The starting design is a 93-residue helical minibinder directed at a PqqD family chaperone of lasso peptide biosynthesis from Paenibacillaceae.

Target: MTKQTIVLEDTVCQGKGNLVSSMDGEKVLMNIGNGKYYNLGEIGGRIWDLIEAPTPVSQLIDGLMEEYEVKRSTCEEHVFNFLQTMLTERLLEVQSTVNL

Starting design: QKKYEKIIKLVKKALDKLEKKSPKLRKFVKAFRKIIKENDEKKVIKFIENVYDRIGKIEEEKFEDNPEEQIEYILYYLLFYKKKDIFSFFYLF

This is the structural model for those sequences.
């Protein structure tokens, strides 16, 4: 894990090795490797679904703005906080921008 | 294969007992039952093993003679040893 701060240009994807289920509109993960239980909630669950395939963070935010009535600055703040937490818990794969 | 079926059966029994013990465990129990139903049994058992490893040393004498109690303790411990941070929600209204 070489990245500590997620930016708009990063590409994010679901981390592997999770047992996943949807429950009453909320997403639940059980990470096999670390033996922890996570409730992502409804919005976090939607973010999880939107990054099933590698997805630029800017595209993720654009997608959420289409589904939810929210100011962009608020959406960006919450998405970055959520993704950063996911990265810390090793629930997220992040691809750095290629400079070549 | 028969080993995994036996362990999953014990897990299901432990979940039933946990649900009866407290209403606040019902959401967790419901979620775990769905995880068992929708995922490979081998992976579910591996998760339980890793929870056991994460909780560190537990008195071996407690667990030697009663695998159902052992599983019940592991599941209860999963909820109470590490509280999950609820991820922030967007206010959409």
């Amino acid at each position: 894990m070489t990245k500590q701060t997620i930016v708009l240009e990063d590409t994010v994807c679901q981390g592997k090795g999770n047992l996943v289920s949807s429950m009453d509109g909320e997403k639940v993960l059980m990470n096999i490797g670390n033996g922890k239980y996570y409730n992502l909630g409804e919005i976090g669950g939607r973010i999880w679904d939107l990054i099933e395939a590698p997805t630029p963070v800017s595209q993720l935010i654009d997608g959420l703005m289409e589904e939810y009535e929210v100011k962009r600055s608020t959406c960006e703040e919450h998405v970055f906080n959520f993704l950063q937490t996911m990265l810390t818990e090793r629930l997220l794969e992040v691809q750095s921008t290629v400079n070549l | 294969q028969k080993k995994y079926e036996k362990i999953i059966k014990l897990v299901k029994k432990a979940l039933d007992k946990l649900e009866k013990k407290s209403p606040k465990l019902r959401k967790f129990v419901k979620a775990f039952r769905k995880i068992i139903k929708e995922n490979d049994e081998k992976k579910v058992i591996k998760f339980i093993e890793n929870v056991y490893d994460r909780i560190g040393k537990i008195e071996e004498e407690k667990f030697e003679d009663n695998p159902e109690e052992q599983i019940e303790y592991i599941l209860y411990y999963l909820l109470f040893y590490k509280k999950k941070d609820i991820f922030s929600f967007f206010y959409l209204f």

Binder helices 2 and 3 lie across the target's strands. A31, F32, I35 and F47 cover a hydrophobic patch formed by the target's L19, V28 and M30, while the binder's K34, E38, N39, N50 and R54 make hydrogen bonds around it. All structures and outcomes here are computed predictions, untested by experiment.

## Round 1

Were the binder to take on F28Y+Y91R, the predicted result would be essentially no change in binding. Y28 rests against the target's Y37 as the phenylalanine does, and position 91 has no lasting contact in either form. The starting design remains the working design.

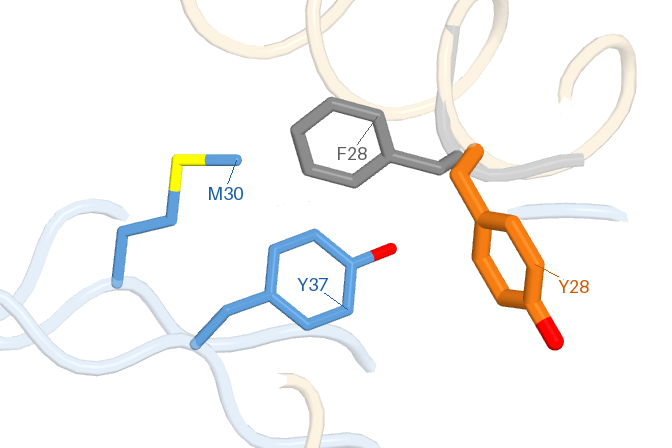
F28Y beside target M30 and Y37, with the old side chain gray, the new one orange and target residues blue. Only one of the repeated predictions is pictured each time, with dashes for its possible hydrogen bonds; a bond that most other predictions lack is treated as absent in the text.

## Round 2

In terms of predicted binding, A31L+N39H+K82M is a large improvement over the working design. Alanine 31 reaches only the target's V28, whereas leucine also reaches M23 and Y37. H39 keeps the hydrogen bond to the target's V20 backbone and adds packing there. M82 meets target M30 and Y37, where lysine has no stable contact. Fuller burial of this hydrophobic face plausibly explains the gain, though no single mutation can be credited. All three are carried forward.

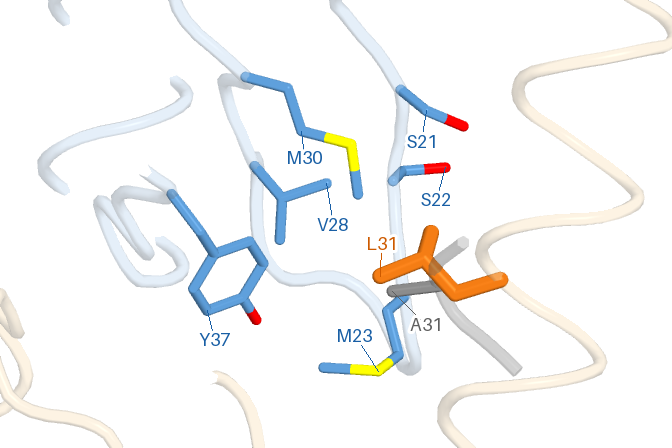
A31L with target S21, S22, M23, V28, M30 and Y37.

## Round 3

E41Y+I86D probably leaves the binder holding the target more tightly. Position 41 stays out of the interface, but D86 hydrogen-bonds to the target's Y37 and N39, which isoleucine does not engage. Binder F90 also gains contact with target L40 and T85. The aspartate may anchor the C-terminal tail, although its effect is not isolated. Both mutations join the working design.

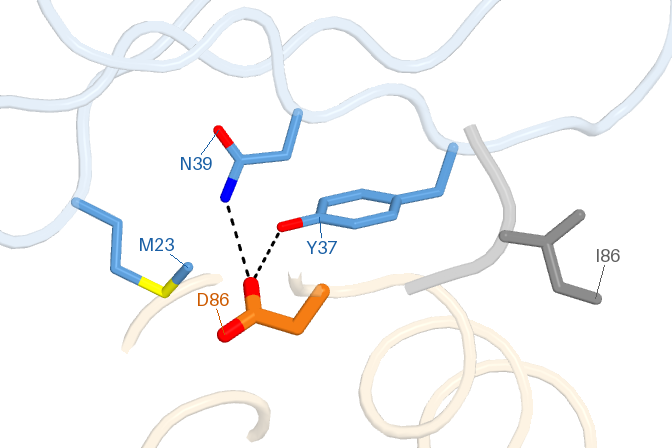
I86D with target M23, Y37 and N39, the old binder superimposed on the new pose.

## Round 4

In the K27R+I58F+L92I variant, the modelled interaction is preserved. R27 keeps its contact with target M23 and adds a salt bridge to D24, without evident net benefit. I92 retains the target's I43 and F82 but loses H78, and position 58 stays clear of the target. The working design is unchanged.

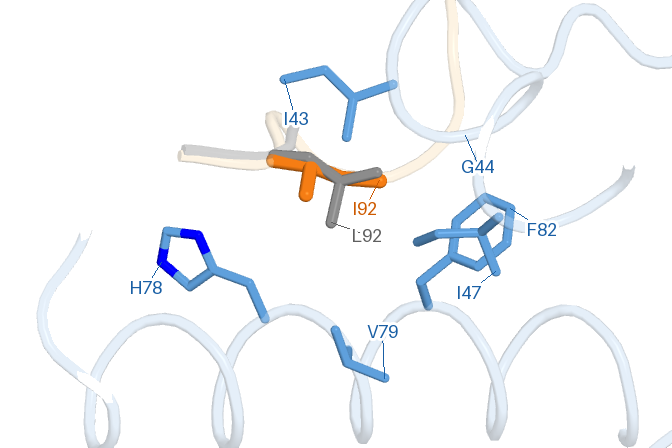
L92I among target I43, G44, I47, H78, V79 and F82.

## Round 5

The F47T+N50I+F93E form is predicted to grip the target far less tightly. Threonine keeps only target M30 and G35 from the broad footprint of F47, and I50 cannot replace asparagine's hydrogen bond to the target's I32 backbone. E93 leaves the pocket that F93 fills between target I43, L64, Y68, V70, C75 and H78, a largely nonpolar setting ill suited to a carboxylate. The pose shifts, and the mutations are discarded.

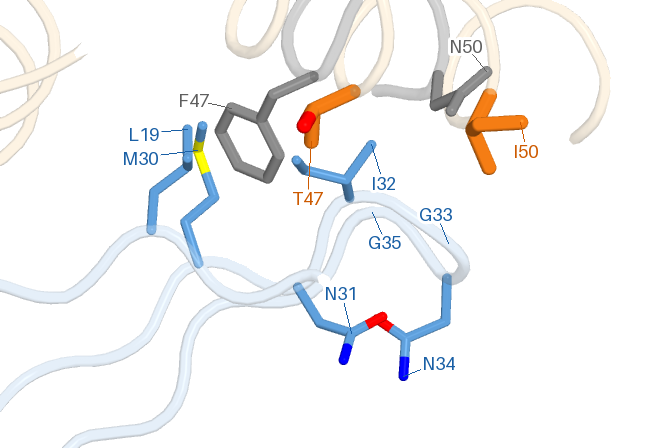
F47T and N50I against target L19 and M30 through G35.

## Round 6

Adopting V44L+M82Q+L92H would be expected to weaken binding. L44 makes fuller contact with target L19, but Q82 trades the target's M30 and Y37 for K36. H92 gives up leucine's packing against target I43, H78 and F82, making only a backbone hydrogen bond to H78. Placing polar side chains at two hydrophobic sites probably outweighs the added contact, and the variant is set aside.

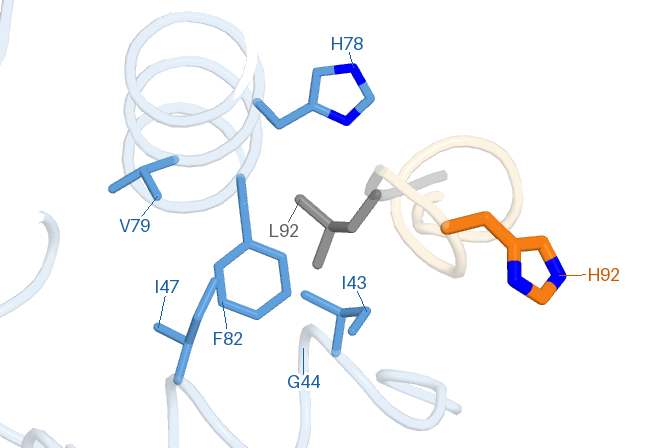
L92H among target I43, G44, I47, H78, V79 and F82.

## Round 7

For predicted binding, L31G+R54I is a large step backward. No reliable pose emerges, so only the old contacts offer an explanation. Glycine removes the side chain covering target M23, V28 and M30 and may destabilize helix 2. Isoleucine cannot supply arginine's hydrogen bonds to the backbone of target N34 and G35. Neither mutation is kept.

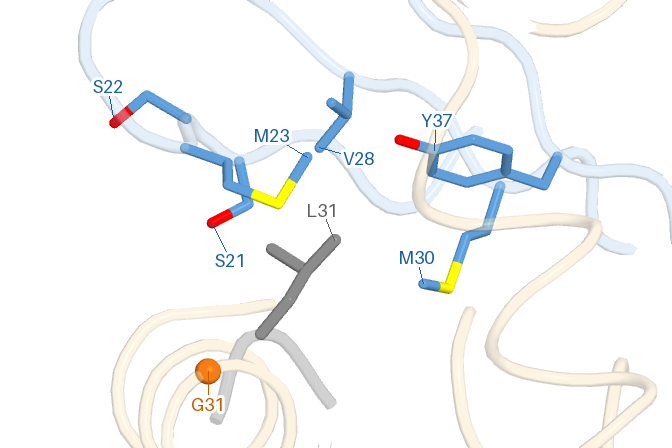
L31G near target M23, V28, M30 and Y37, the variant superimposed on the earlier pose.

## Round 8

F28R+K43M+D85H probably leaves the binder attached less tightly. R28 loses the contact that F28 makes with target M23, while M43 touches target I32 much as lysine does and H85 gains target Y38. Binder M82 also loses target M30. Thinner coverage of the two target methionines may be the cause. The working design stands.

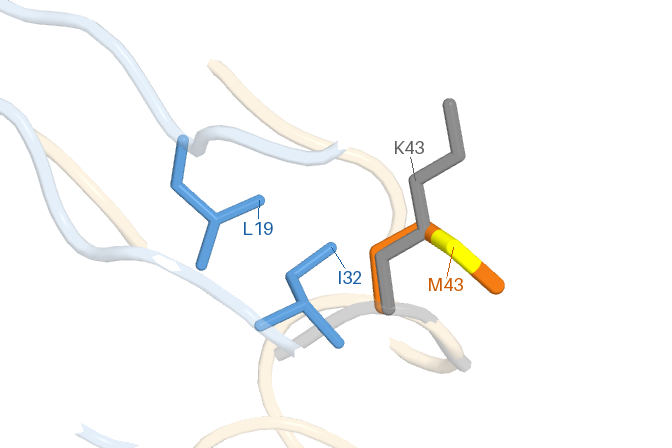
K43M beside target L19 and I32.

## Round 9

In the L31R+F89N variant, the computed interaction is greatly weakened, and the binder finds no dependable placement. Arginine would bring a charge onto the nonpolar surface of target M23, V28 and M30, and asparagine removes the ring lying against target Y38. Either could contribute, and both are dropped.

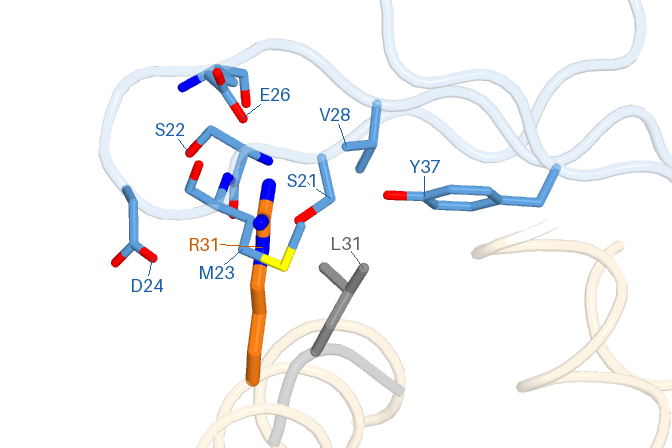
L31R near target M23, D24, E26, V28 and Y37, the variant superimposed on the earlier pose.

## Round 10

The K34H+H39F+M82I form is predicted to hold the target much more weakly. H34 bonds to target S21 in place of lysine's bonds to S22. F39 still touches target L19 and V20, but its ring cannot hydrogen-bond to the V20 backbone as asparagine and histidine do. I82 keeps target Y37 and loses M30. Lost polar anchoring along the strand is a likely contributor, and the variant is not retained.

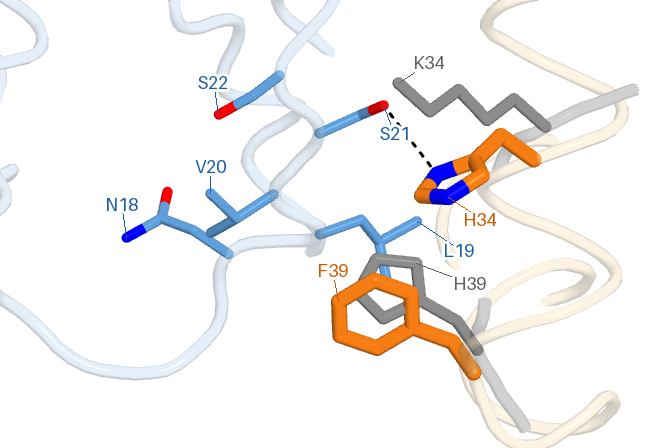
H39F and K34H along target N18, L19, V20, S21 and S22.

## Round 11

Were the binder to carry K27E+L92I+F93W, a loss of binding would be expected. E27 loses target M23 and sits near the like-charged D24, and I92 only grazes target H78. W93 occupies the terminal pocket, gaining target V79 but losing L64 and the backbone hydrogen bond to H78. Binder D86 also loses its hydrogen bonds. Since round 4 tolerates L92I, charge repulsion and the bulkier ring are the likelier causes. The working design stays.

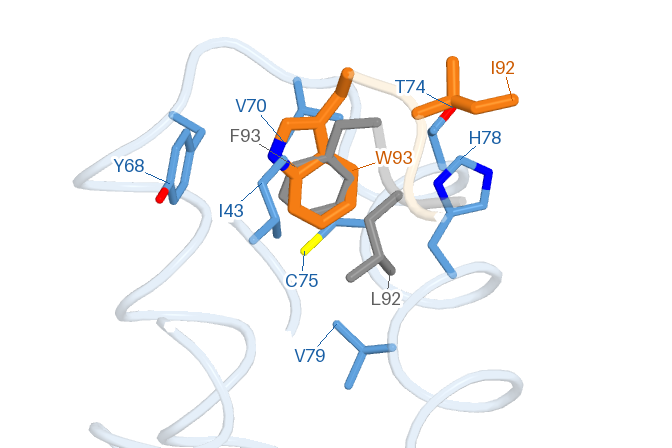
F93W and L92I with target I43, Y68, V70, C75, H78 and V79.

## Round 12

In predicted binding, Y91R+L92I is neither a gain nor a loss. Position 91 only brushes target H78 with either side chain, and I92 again keeps target I43 and F82. Position 92 thus appears to accept either aliphatic residue, but the pair is not carried forward.

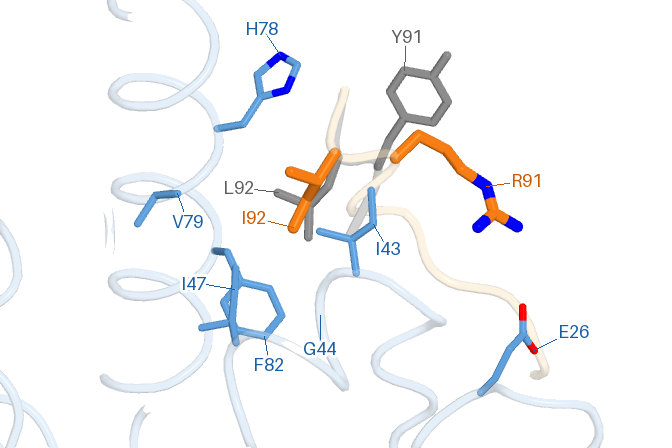
L92I and Y91R with target E26, I43, H78, V79 and F82.

## Round 13

Y81D+M82I+S88I is likely to loosen the binder's hold. Position 81 has no persistent contact before or after. I88 gains target Y38 and E89 and a backbone pairing with N39, where serine makes only glancing contact. However, I82 loses both target M30 and Y37, and binder D86 loses its bond to Y37. The shorter, branched isoleucine seems to lack methionine's reach, as in round 10. The variant is dropped.

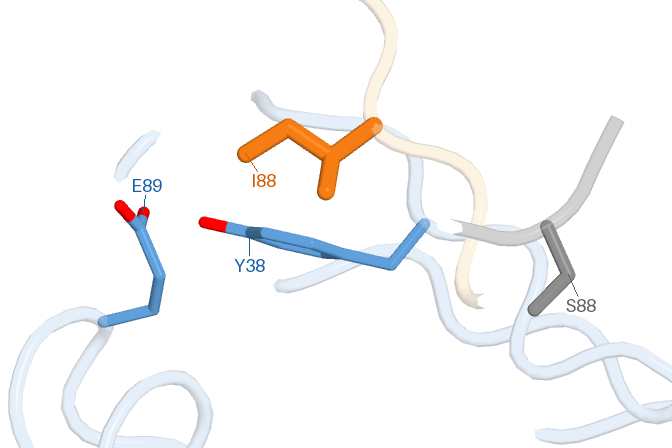
S88I beside target Y38 and E89, the old binder superimposed on the new pose.

## Round 14

In the D86I+F90L+F93A variant, the predicted interaction is weakened and the pose shifts. I86 exchanges hydrogen bonds to target Y37 and N39 for contact with Y38 and T85. L90 keeps only target F82, losing L40, T85 and M86, and A93 reaches only target I43. The smaller side chains probably leave the tail's pockets underfilled. None is adopted.

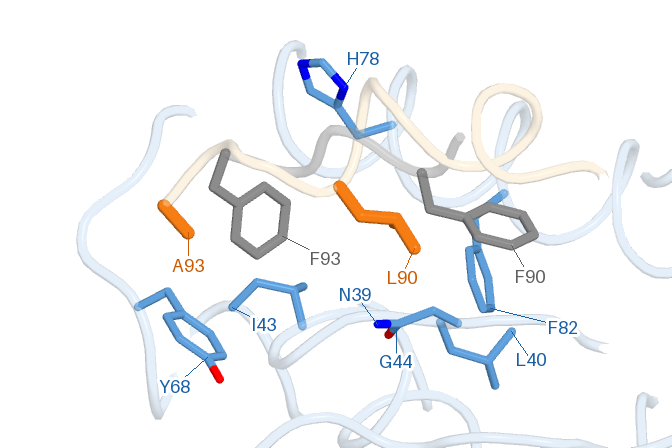
F90L and F93A with target L40, I43, Y68, H78 and F82.

## Round 15

The K27R+K34T+R54Y form is modelled as gripping the target far less tightly. R27 adds salt bridges to target D24 and E26, but T34 loses the bonds to target S22 and Y54 loses those to the N34 and G35 backbone. Because round 4 tolerates K27R, the missing hydrogen bonds are the more plausible cause. The working design is retained.

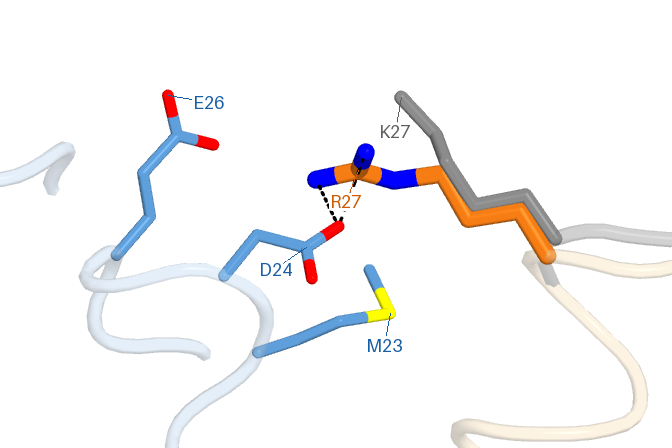
K27R beside target M23, D24 and E26.

## Round 16

With L31V+E38T+K43V, the predicted result would be a loss of binding. V31 keeps target M23 but no longer reaches V28 or M30. T38 loses glutamate's hydrogen bond to target S21, and V43 moves from target I32 to L19. Binder D86 also loses its bonds. The shorter side chains appear unable to span the interface, and they are not kept.

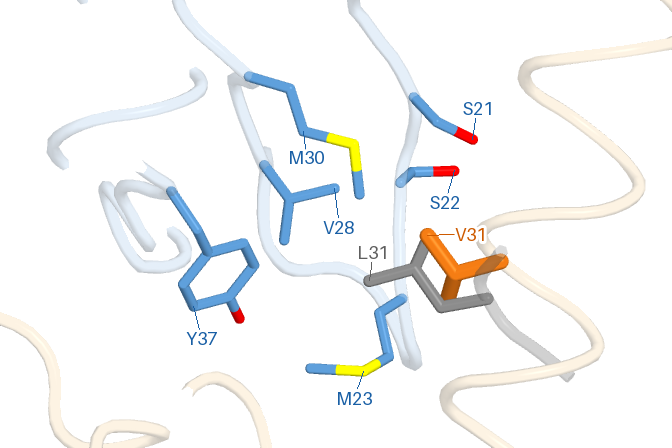
L31V with target S21, S22, M23, V28, M30 and Y37.

## Round 17

In terms of computed binding, F32E+R54K+F93W is a large step backward. E32 bonds to target Y37 but abandons M30, placing a charge beside the hydrophobic patch. K54 only skims target G33 and N34, so positive charge alone does not appear to reproduce arginine's backbone bonds. W93 again trades target L64 for V79. The variant is discarded.

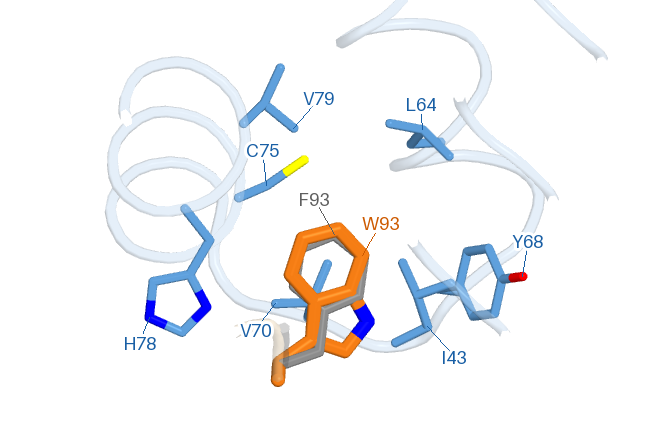
F93W among target I43, L64, Y68, V70, C75, H78 and V79.

## Final design

The best design is that of round 3, carrying A31L+N39H+E41Y+K82M+I86D. It is predicted to bind far better than the start, with a confidently modelled interface.

Final design: QKKYEKIIKLVKKALDKLEKKSPKLRKFVKLFRKIIKEHDYKKVIKFIENVYDRIGKIEEEKFEDNPEEQIEYILYYLLFYMKKDDFSFFYLF

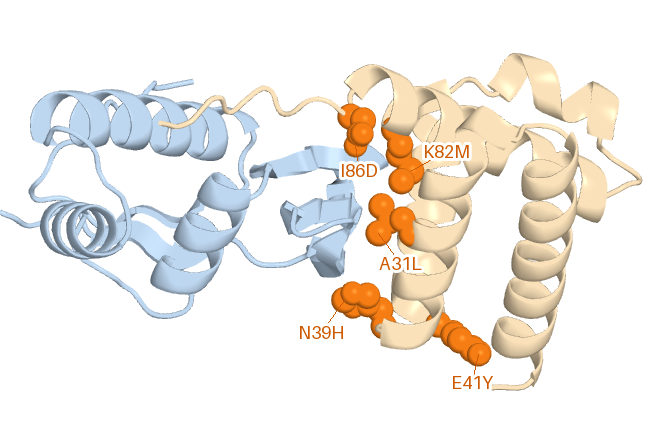
The final complex, with the target pale blue, the binder pale orange and side chains that differ from the start as orange spheres.

The predictions favor a binder that covers two hydrophobic regions, although mutations are always combined and individual roles remain inferences. On the strands, target L19, M23, V28, M30 and Y37 are best matched by binder F28, L31, F32, I35, F47 and M82. Leucine at 31 and methionine at 82 appear to give the necessary reach. On the target's helices, the binder tail is favored with phenylalanine at 90 and 93 and leucine or isoleucine at 92.

Around these regions, the predictions favor side chains that hydrogen-bond to the target: K34 to S22, E38 to S21, H39 to the V20 backbone, N50 to the I32 backbone, R54 to the N34 and G35 backbone, and D86 to Y37 and N39. Binder positions 58 and 91 appear permissive, and extra salt bridges from position 27 bring no evident gain. The changes to avoid are charged, polar or shortened side chains at the hydrophobic positions, an acid near target D24, tryptophan at 93, and replacement of R54, even by lysine.